# Antibody Fv designs against an HTH-type transcriptional regulator

Target, an HTH-type transcriptional regulator: MIDKDIFRKRFDKAIAESGLSQREIARRLGVSPSTITGWLHGRTNVATDQITQISEVLHKDPAWFFTSDSKNDDVIKKLSDNQLTLAMSVDPDITDEQLQQAINYVRFMKEQEDRKNDTNGKN

Starting Fv, numbered sequentially along each chain: VH: QVQLVESGGGVVQPGRSLRLSCAASGFTFSNYFMHWVRQAPGKGLEWVAIIERGGNTKYYADSVKGRFTISRDNSKNTLHLQMNSLRAEDTAIYYCAREAQIDGSLLDTDAMDVWGQGTTVTVSS VL: QSVLTQPPSVSEAPRQRVTISCSGSSSNIGKSDVNWYQQFPGKAPKLLIYYNDERPSGVSDRFSGSKSGTSASLAISGLQSEDEAYYYCAAYDVSTPSIVFGGGTKLTVL

In silico complex, binder last:
Amino acid sequence: MIDKDIFRKRFDKAIAESGLSQREIARRLGVSPSTITGWLHGRTNVATDQITQISEVLHKDPAWFFTSDSKNDDVIKKLSDNQLTLAMSVDPDITDEQLQQAINYVRFMKEQEDRKNDTNGKN
Amino acid sequence: QVQLVESGGGVVQPGRSLRLSCAASGFTFSNYFMHWVRQAPGKGLEWVAIIERGGNTKYYADSVKGRFTISRDNSKNTLHLQMNSLRAEDTAIYYCAREAQIDGSLLDTDAMDVWGQGTTVTVSS
Amino acid sequence: QSVLTQPPSVSEAPRQRVTISCSGSSSNIGKSDVNWYQQFPGKAPKLLIYYNDERPSGVSDRFSGSKSGTSASLAISGLQSEDEAYYYCAAYDVSTPSIVFGGGTKLTVL
């Protein structure tokens, strides 16, 4: 009941990530397609016992639907900031081959750092 | 304006086939789920089938499963119903219908807001 | 025959109010929103009410819908001769699953 808007946003995201149509989700949940529309539009509230079924159909933990978008946004933003920084460092004339080499170099640097941390931590 | 026009109805013997078509105009056909609904003479409405906007997902009433196939061609704005192994109880006016969406969103409903005028199928010996 | 039960006919005088009932079950009206269609003789159905009580653009506010439990009702106020038609309720049935209709109600304005 708290965070009704959070559930609607998470539910919409889970539907998109599932690759299932709204009608197929309705069929699996044993509800009408218009019931799902009502939940997404904010016309009706989802019942607590239905959240378990929704979680199973959409392959999410029940708690995921009430996790703040800011937590997920922070993770995505953190990765996006690093990716944005790397992209801003690249010459706009870069070829696809040069881009792939840069990606491989970044992966190599990460592997070297991981080896270094493993060696230091084991002793 | 928004319009649906059915065609392909006729008189056929039991066990034969017919293919119905529905031409859509005045809206973005590929954005909408589409239905077939039939009405036997002097009777009420009976839902037949639905096809989702991409054309890959289809559902049928139990009375027509295995005999009818719904399909669509989004490049030609047409909906089809292939009716095989026709029976006397399939005699009806067949309507194509568009599923309503909420206020310009892609939020689908189970209501049908635009209907064609229907095409008549008569299955008799 | 029809999964949803409607009276076969109702009649009422001009300018009066009439209600048309629609009775279903826990697998359809009890779990789903009710839609109503108007059909004139020889014409295609027209969506009149969706989501139990919402009116599409262009539908007069003389038409209203309601739902309680496993039953629904369409009300028409200020009856006019042009309201003479068949009226069908419809709902999704989760058990089949499919859209199910009432048998239709013929409205006569006397």

All structures and effects on binding were predicted computationally, and none was measured.

## The binder's CDR-L3, CDR-L1 and CDR-H1

The first candidate, light V94K, ranked far lower than the starting design. Val94 in CDR-L3 had rested against target Gly30 and Val31, whereas the lysine variant could not be placed reliably. A long, charged side chain probably suited this small nonpolar patch poorly.

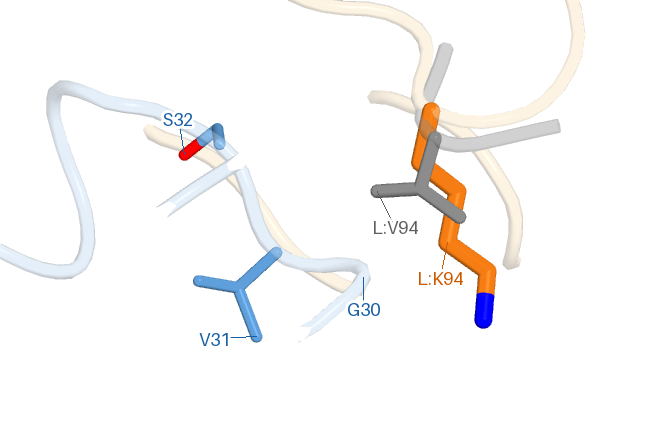
Light V94K beside target Gly30, Val31 and Ser32, with the old side chain gray, the new one orange and target residues blue. Throughout, dashed lines are the polar contacts of just the one model drawn; the text follows the consensus of the predictions, so the two can differ.

Light Y92P also underperformed heavily in silico. The CDR-L3 tyrosine had covered target Ser32 and Pro33, and no dependable complex emerged without it. Proline offers much less surface and restricts the backbone, either of which could have been responsible.

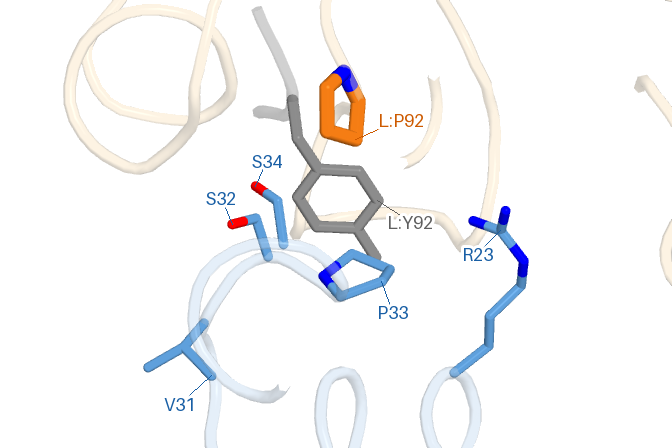
Light Y92P with target Arg23 and Val31 through Ser34.

Heavy H35W with light S32Q was predicted to bind much worse. Heavy His35 in CDR-H1 had only grazed target Arg23, and light Ser32 in CDR-L1 had only grazed target Ser32. Both replacements were larger and may have crowded the interface, but the binding mode was too uncertain to tell.

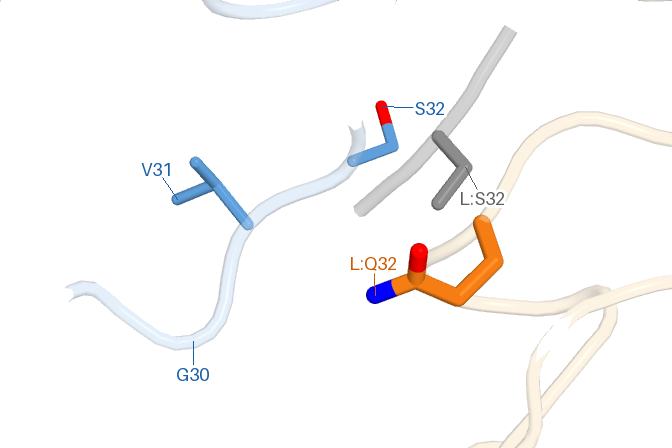
Light S32Q near target Gly30, Val31 and Ser32.

## The heavy-chain loops and neighboring light-chain contacts

Heavy T57E/D108E ranked better and became the running best. In CDR-H2, Thr57 had made no stable contact, while Glu57 formed a hydrogen bond to target Ser21, which heavy Glu52 gave up. In CDR-H3, Asp108 had used its backbone to bond with target Gln22 and Thr37. The longer Glu108 kept the Thr37 bond, lay against target Gln22, Arg23 and Pro33, and engaged Arg23 through both a salt bridge and a bond to its backbone. Extra reach plausibly helped, although neither change was tested alone.

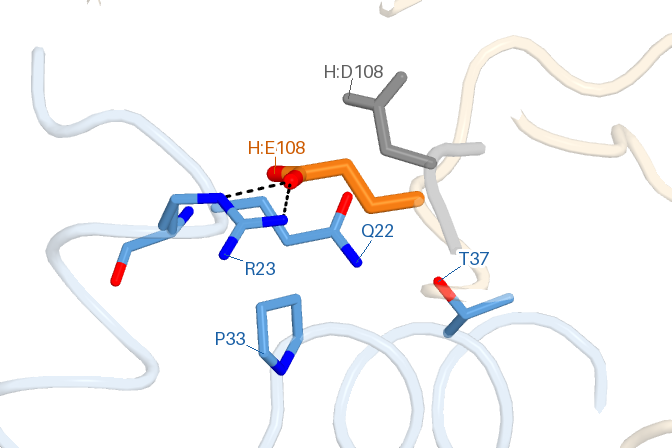
Heavy D108E among target Gln22, Arg23, Pro33 and Thr37.

Light S32H/Y51H ranked far below the running best. Besides enlarging the peripheral light Ser32, it replaced the CDR-L2 tyrosine that lay against target Ser34 and Arg43 and bonded to Arg43 through its backbone. The smaller histidine ring may have covered this surface less well, but with no trustworthy pose the cause remained open.

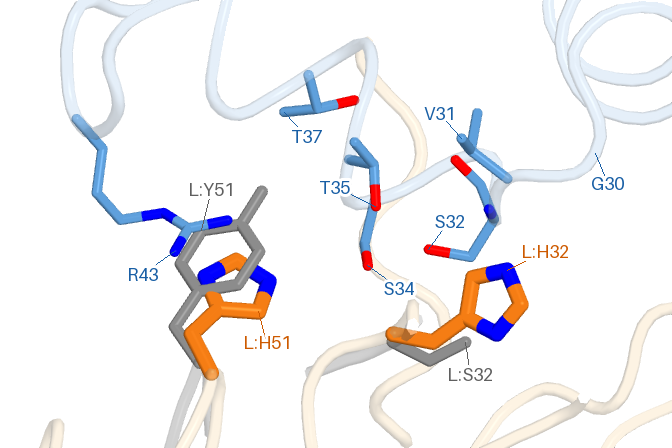
Light S32H/Y51H with target Gly30 through Ser32, Ser34, Thr35, Thr37 and Arg43.

Heavy I102P/E108P left the ranking essentially unchanged and was not kept. In CDR-H3, Pro102 lost the isoleucine's contact with target His41, which heavy Leu107 picked up. Pro108 gave up the interactions with target Arg23 but still touched Gln22 and Pro33 and kept its backbone bond to Thr37. Target Ser34 gained contacts with heavy Asp110 while losing some with the light chain. These exchanges may have balanced out, and the salt bridge from heavy position 108 appeared dispensable.

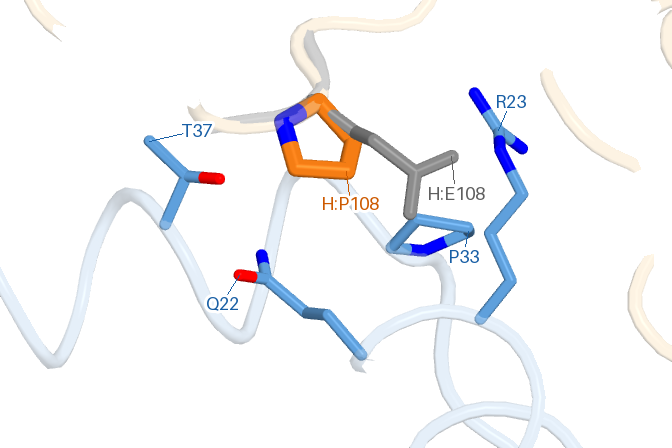
Heavy E108P with target Gln22, Arg23, Pro33 and Thr37.

Heavy Y59R/L107F underperformed the running best in silico. Tyr59 in CDR-H2 had lain against target Arg23, and its replacement brought another positive charge close to that arginine. In CDR-H3, Phe107 retained the leucine's contacts with target Thr37 and Leu40 and added Gln22, while heavy Ile102 lost His41. Charge repulsion was a likely cause, though the bulkier ring may have contributed.

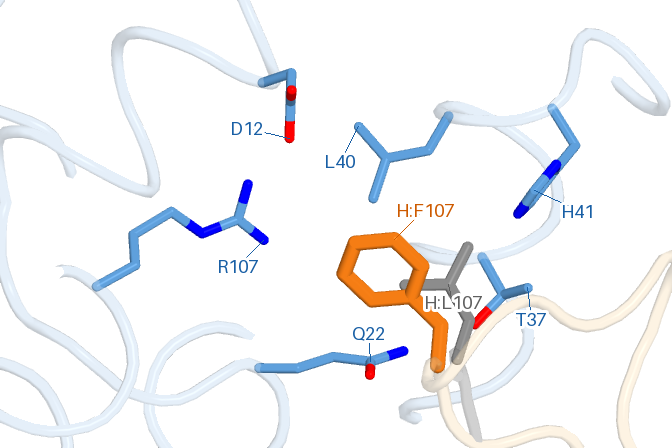
Heavy L107F near target Gln22, Thr37, Leu40 and His41, with the old binder laid onto the new pose.

Predicted binding was also worse for heavy I102D/L107I. Asp102 did not maintain the isoleucine's contact with target His41, and the β-branched Ile107 touched Thr37 and His41 but no longer Leu40. Heavy Glu108 also lost its salt bridge to target Arg23. New hydrogen bonds appeared along the backbone of target Ser21 through Arg23, but apparently did not compensate for the reduced nonpolar packing.

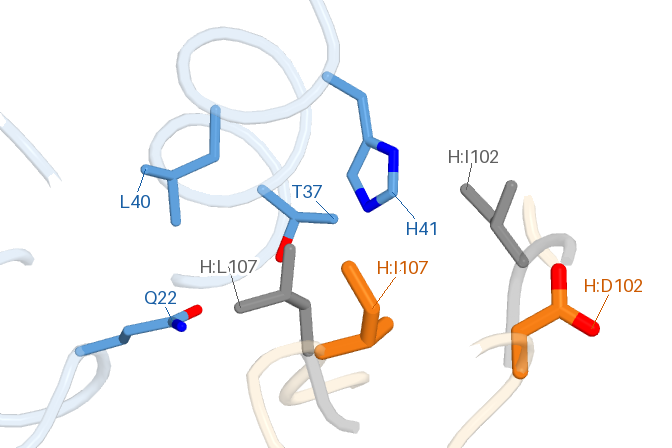
Heavy I102D/L107I with target Gln22, Thr37, Leu40 and His41.

## Target Gly30 to Pro33 and its surroundings

The candidate combining heavy Y59T with light Y92K ranked far worse. It removed the aromatic rings lying against target Arg23 and against Ser32 and Pro33, respectively, and yielded no reliable complex. The lysine also introduced positive charge in the vicinity of target Arg23, but the individual effects could not be separated.

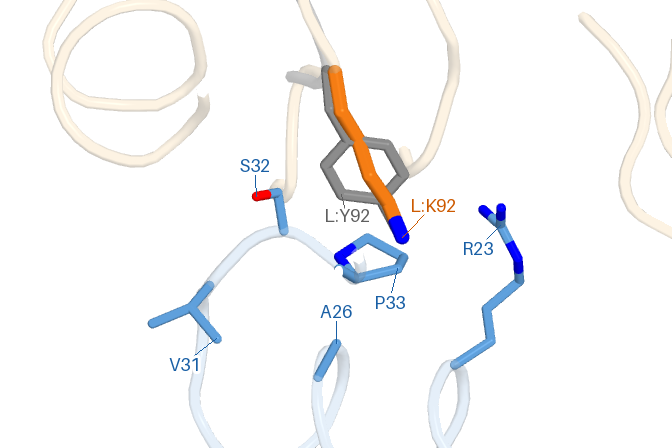
Light Y92K near target Arg23, Ala26 and Val31 through Pro33, with the variant laid onto the earlier design's pose.

A similarly large fall in rank followed heavy L107V with light Y92G. Valine shortened the side chain that had reached target Thr37 and Leu40, glycine removed the one covering Ser32 and Pro33, and the pose became uncertain. Every replacement of light Tyr92 had now accompanied a steep drop, suggesting that its ring mattered.

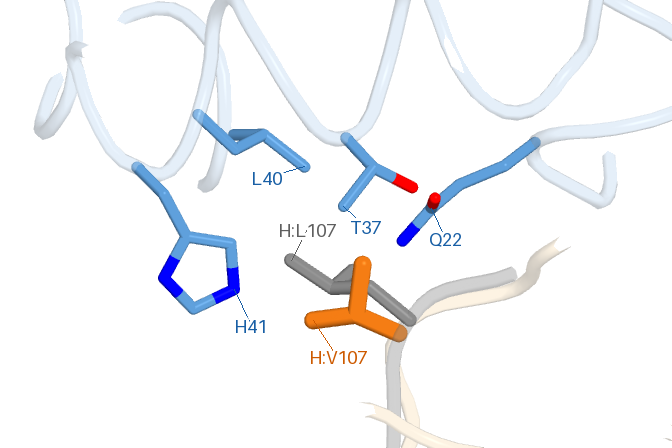
Heavy L107V with target Gln22, Thr37, Leu40 and His41.

Light V94Q ranked lower than the running best. Like valine, glutamine touched target Gly30 and Val31, and it added hydrogen bonds to their backbone, while heavy Ile102 lost contact with target His41. Together with the lysine result, this suggested a preference for a compact nonpolar residue, perhaps because the new bonds did not repay the cost of stripping water from a polar group.

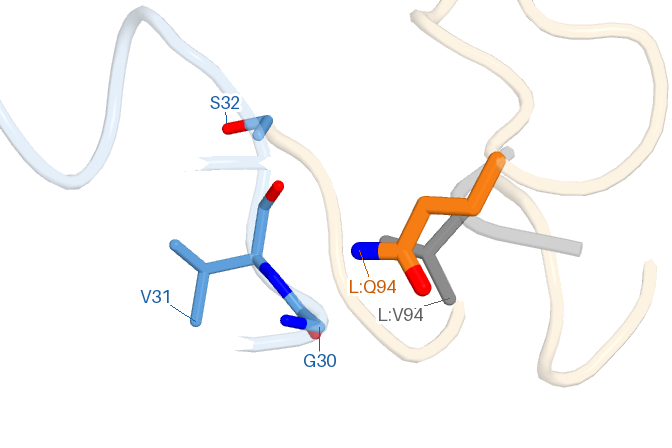
Light V94Q beside target Gly30, Val31 and Ser32.

## Around target Arg23, Arg27 and Ser34

Heavy D110F with light Y51D was predicted to bind far worse. Heavy Asp110 in CDR-H3 had formed a salt bridge with target Arg23, touched Pro33 and bonded to the Ser34 backbone. Phenylalanine could supply neither polar interaction, and aspartate lacked the ring that light Tyr51 had laid against target Ser34 and Arg43. The variant could not be positioned with confidence, and either loss might have explained this.

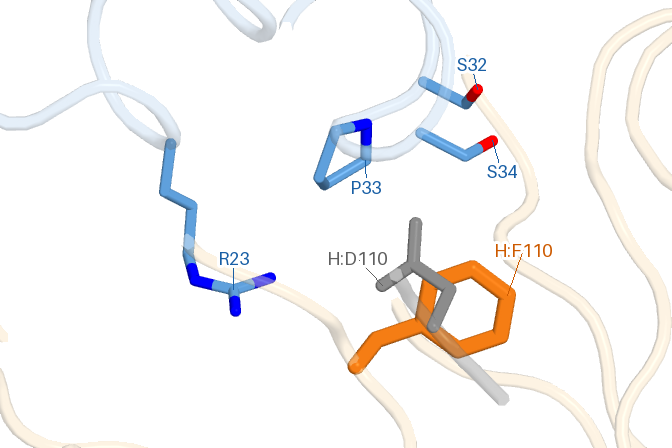
Heavy D110F with target Arg23, Ser32, Pro33 and Ser34.

Heavy F33E outperformed the running best in silico and replaced it. The CDR-H1 phenylalanine had made no persistent contact, whereas glutamate formed a salt bridge with target Arg23. Heavy Glu108 withdrew from target Arg23 and Pro33, heavy Tyr59 reached target Arg27, and light Lys31 bonded to the backbone of target Gly30. Heavy position 33 thus seemed a better place than 108 from which to offer the arginine a carboxylate.

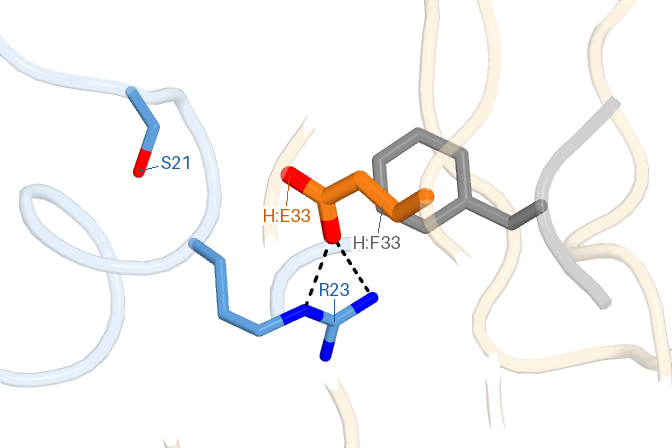
Heavy F33E near target Ser21 and Arg23.

Heavy E52G with light P97F ranked higher again and was carried forward. Neither glutamate nor glycine at this CDR-H2 position held a contact, but heavy Glu57 gained a bond to the backbone of target Glu24. In CDR-L3, Phe97 lay against target Arg27, as proline had. The contacts did not clearly explain the gain. An aromatic face may have suited the arginine better, or removing an unpaired acid may have eased local repulsion.

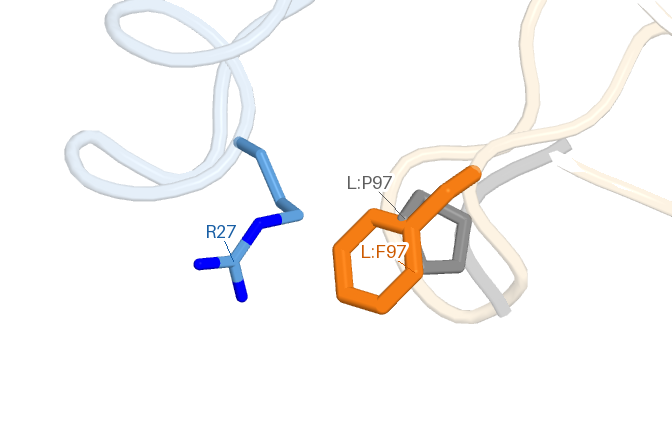
Light P97F beside target Arg27.

With heavy D110L, the design ranked far lower. Leucine kept the contact with target Pro33 but lost the salt bridge to Arg23 and the hydrogen bonds to Ser34. Heavy Glu57 and Tyr59 also lost their bonds to target Glu24. Heavy Glu108 paired with target Arg23 again without rescuing the design, implying that the position of the aspartate mattered as well as its charge.

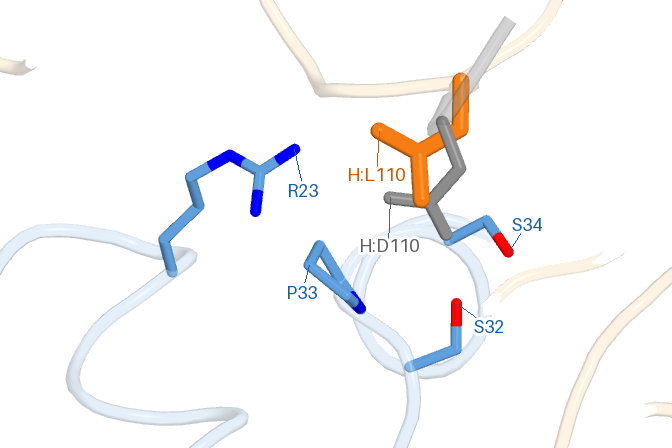
Heavy D110L with target Arg23, Ser32, Pro33 and Ser34.

## The best design and the target's preferences

The best design carried heavy F33E/E52G/T57E/D108E and light P97F. It ranked far better than the starting design, with a moderately confident predicted interface.

Its sequence was: VH: QVQLVESGGGVVQPGRSLRLSCAASGFTFSNYEMHWVRQAPGKGLEWVAIIGRGGNEKYYADSVKGRFTISRDNSKNTLHLQMNSLRAEDTAIYYCAREAQIDGSLLETDAMDVWGQGTTVTVSS VL: QSVLTQPPSVSEAPRQRVTISCSGSSSNIGKSDVNWYQQFPGKAPKLLIYYNDERPSGVSDRFSGSKSGTSASLAISGLQSEDEAYYYCAAYDVSTFSIVFGGGTKLTVL

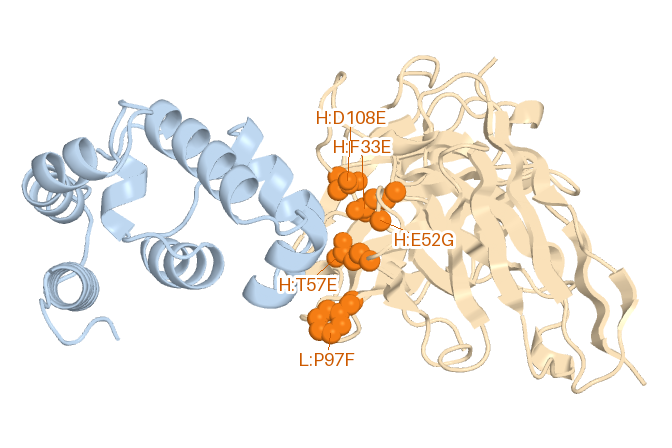
The whole final complex, with the target pale blue, the binder pale orange and side chains that differ from the start as orange spheres.

The predictions favored surrounding target Arg23 with carboxylates from heavy Glu33, Glu99 and Asp110, with heavy Ile50 and Tyr59 packed alongside. Single changes supported the acids at heavy 33 and 110, the latter also bonding to target Ser34. Heavy position 108 was more permissive, accepting proline in a paired change that preserved its backbone bond to target Thr37.

Around this charged center, the predictions favored an aromatic ring at light 92 over target Ser32 and Pro33, and a small nonpolar side chain at light 94 against Gly30 and Val31. Less certain support, from paired changes, went to light Tyr51 at target Ser34 and Arg43, light Phe97 at Arg27, heavy Leu107 at Thr37 and Leu40, and heavy Glu57 at Ser21 together with heavy Gly52.

The modelled outcomes argued against placing positive charge near target Arg23, making heavy 110 hydrophobic, removing the contacting tyrosines, or putting long polar side chains at light 94, even when these added hydrogen bonds.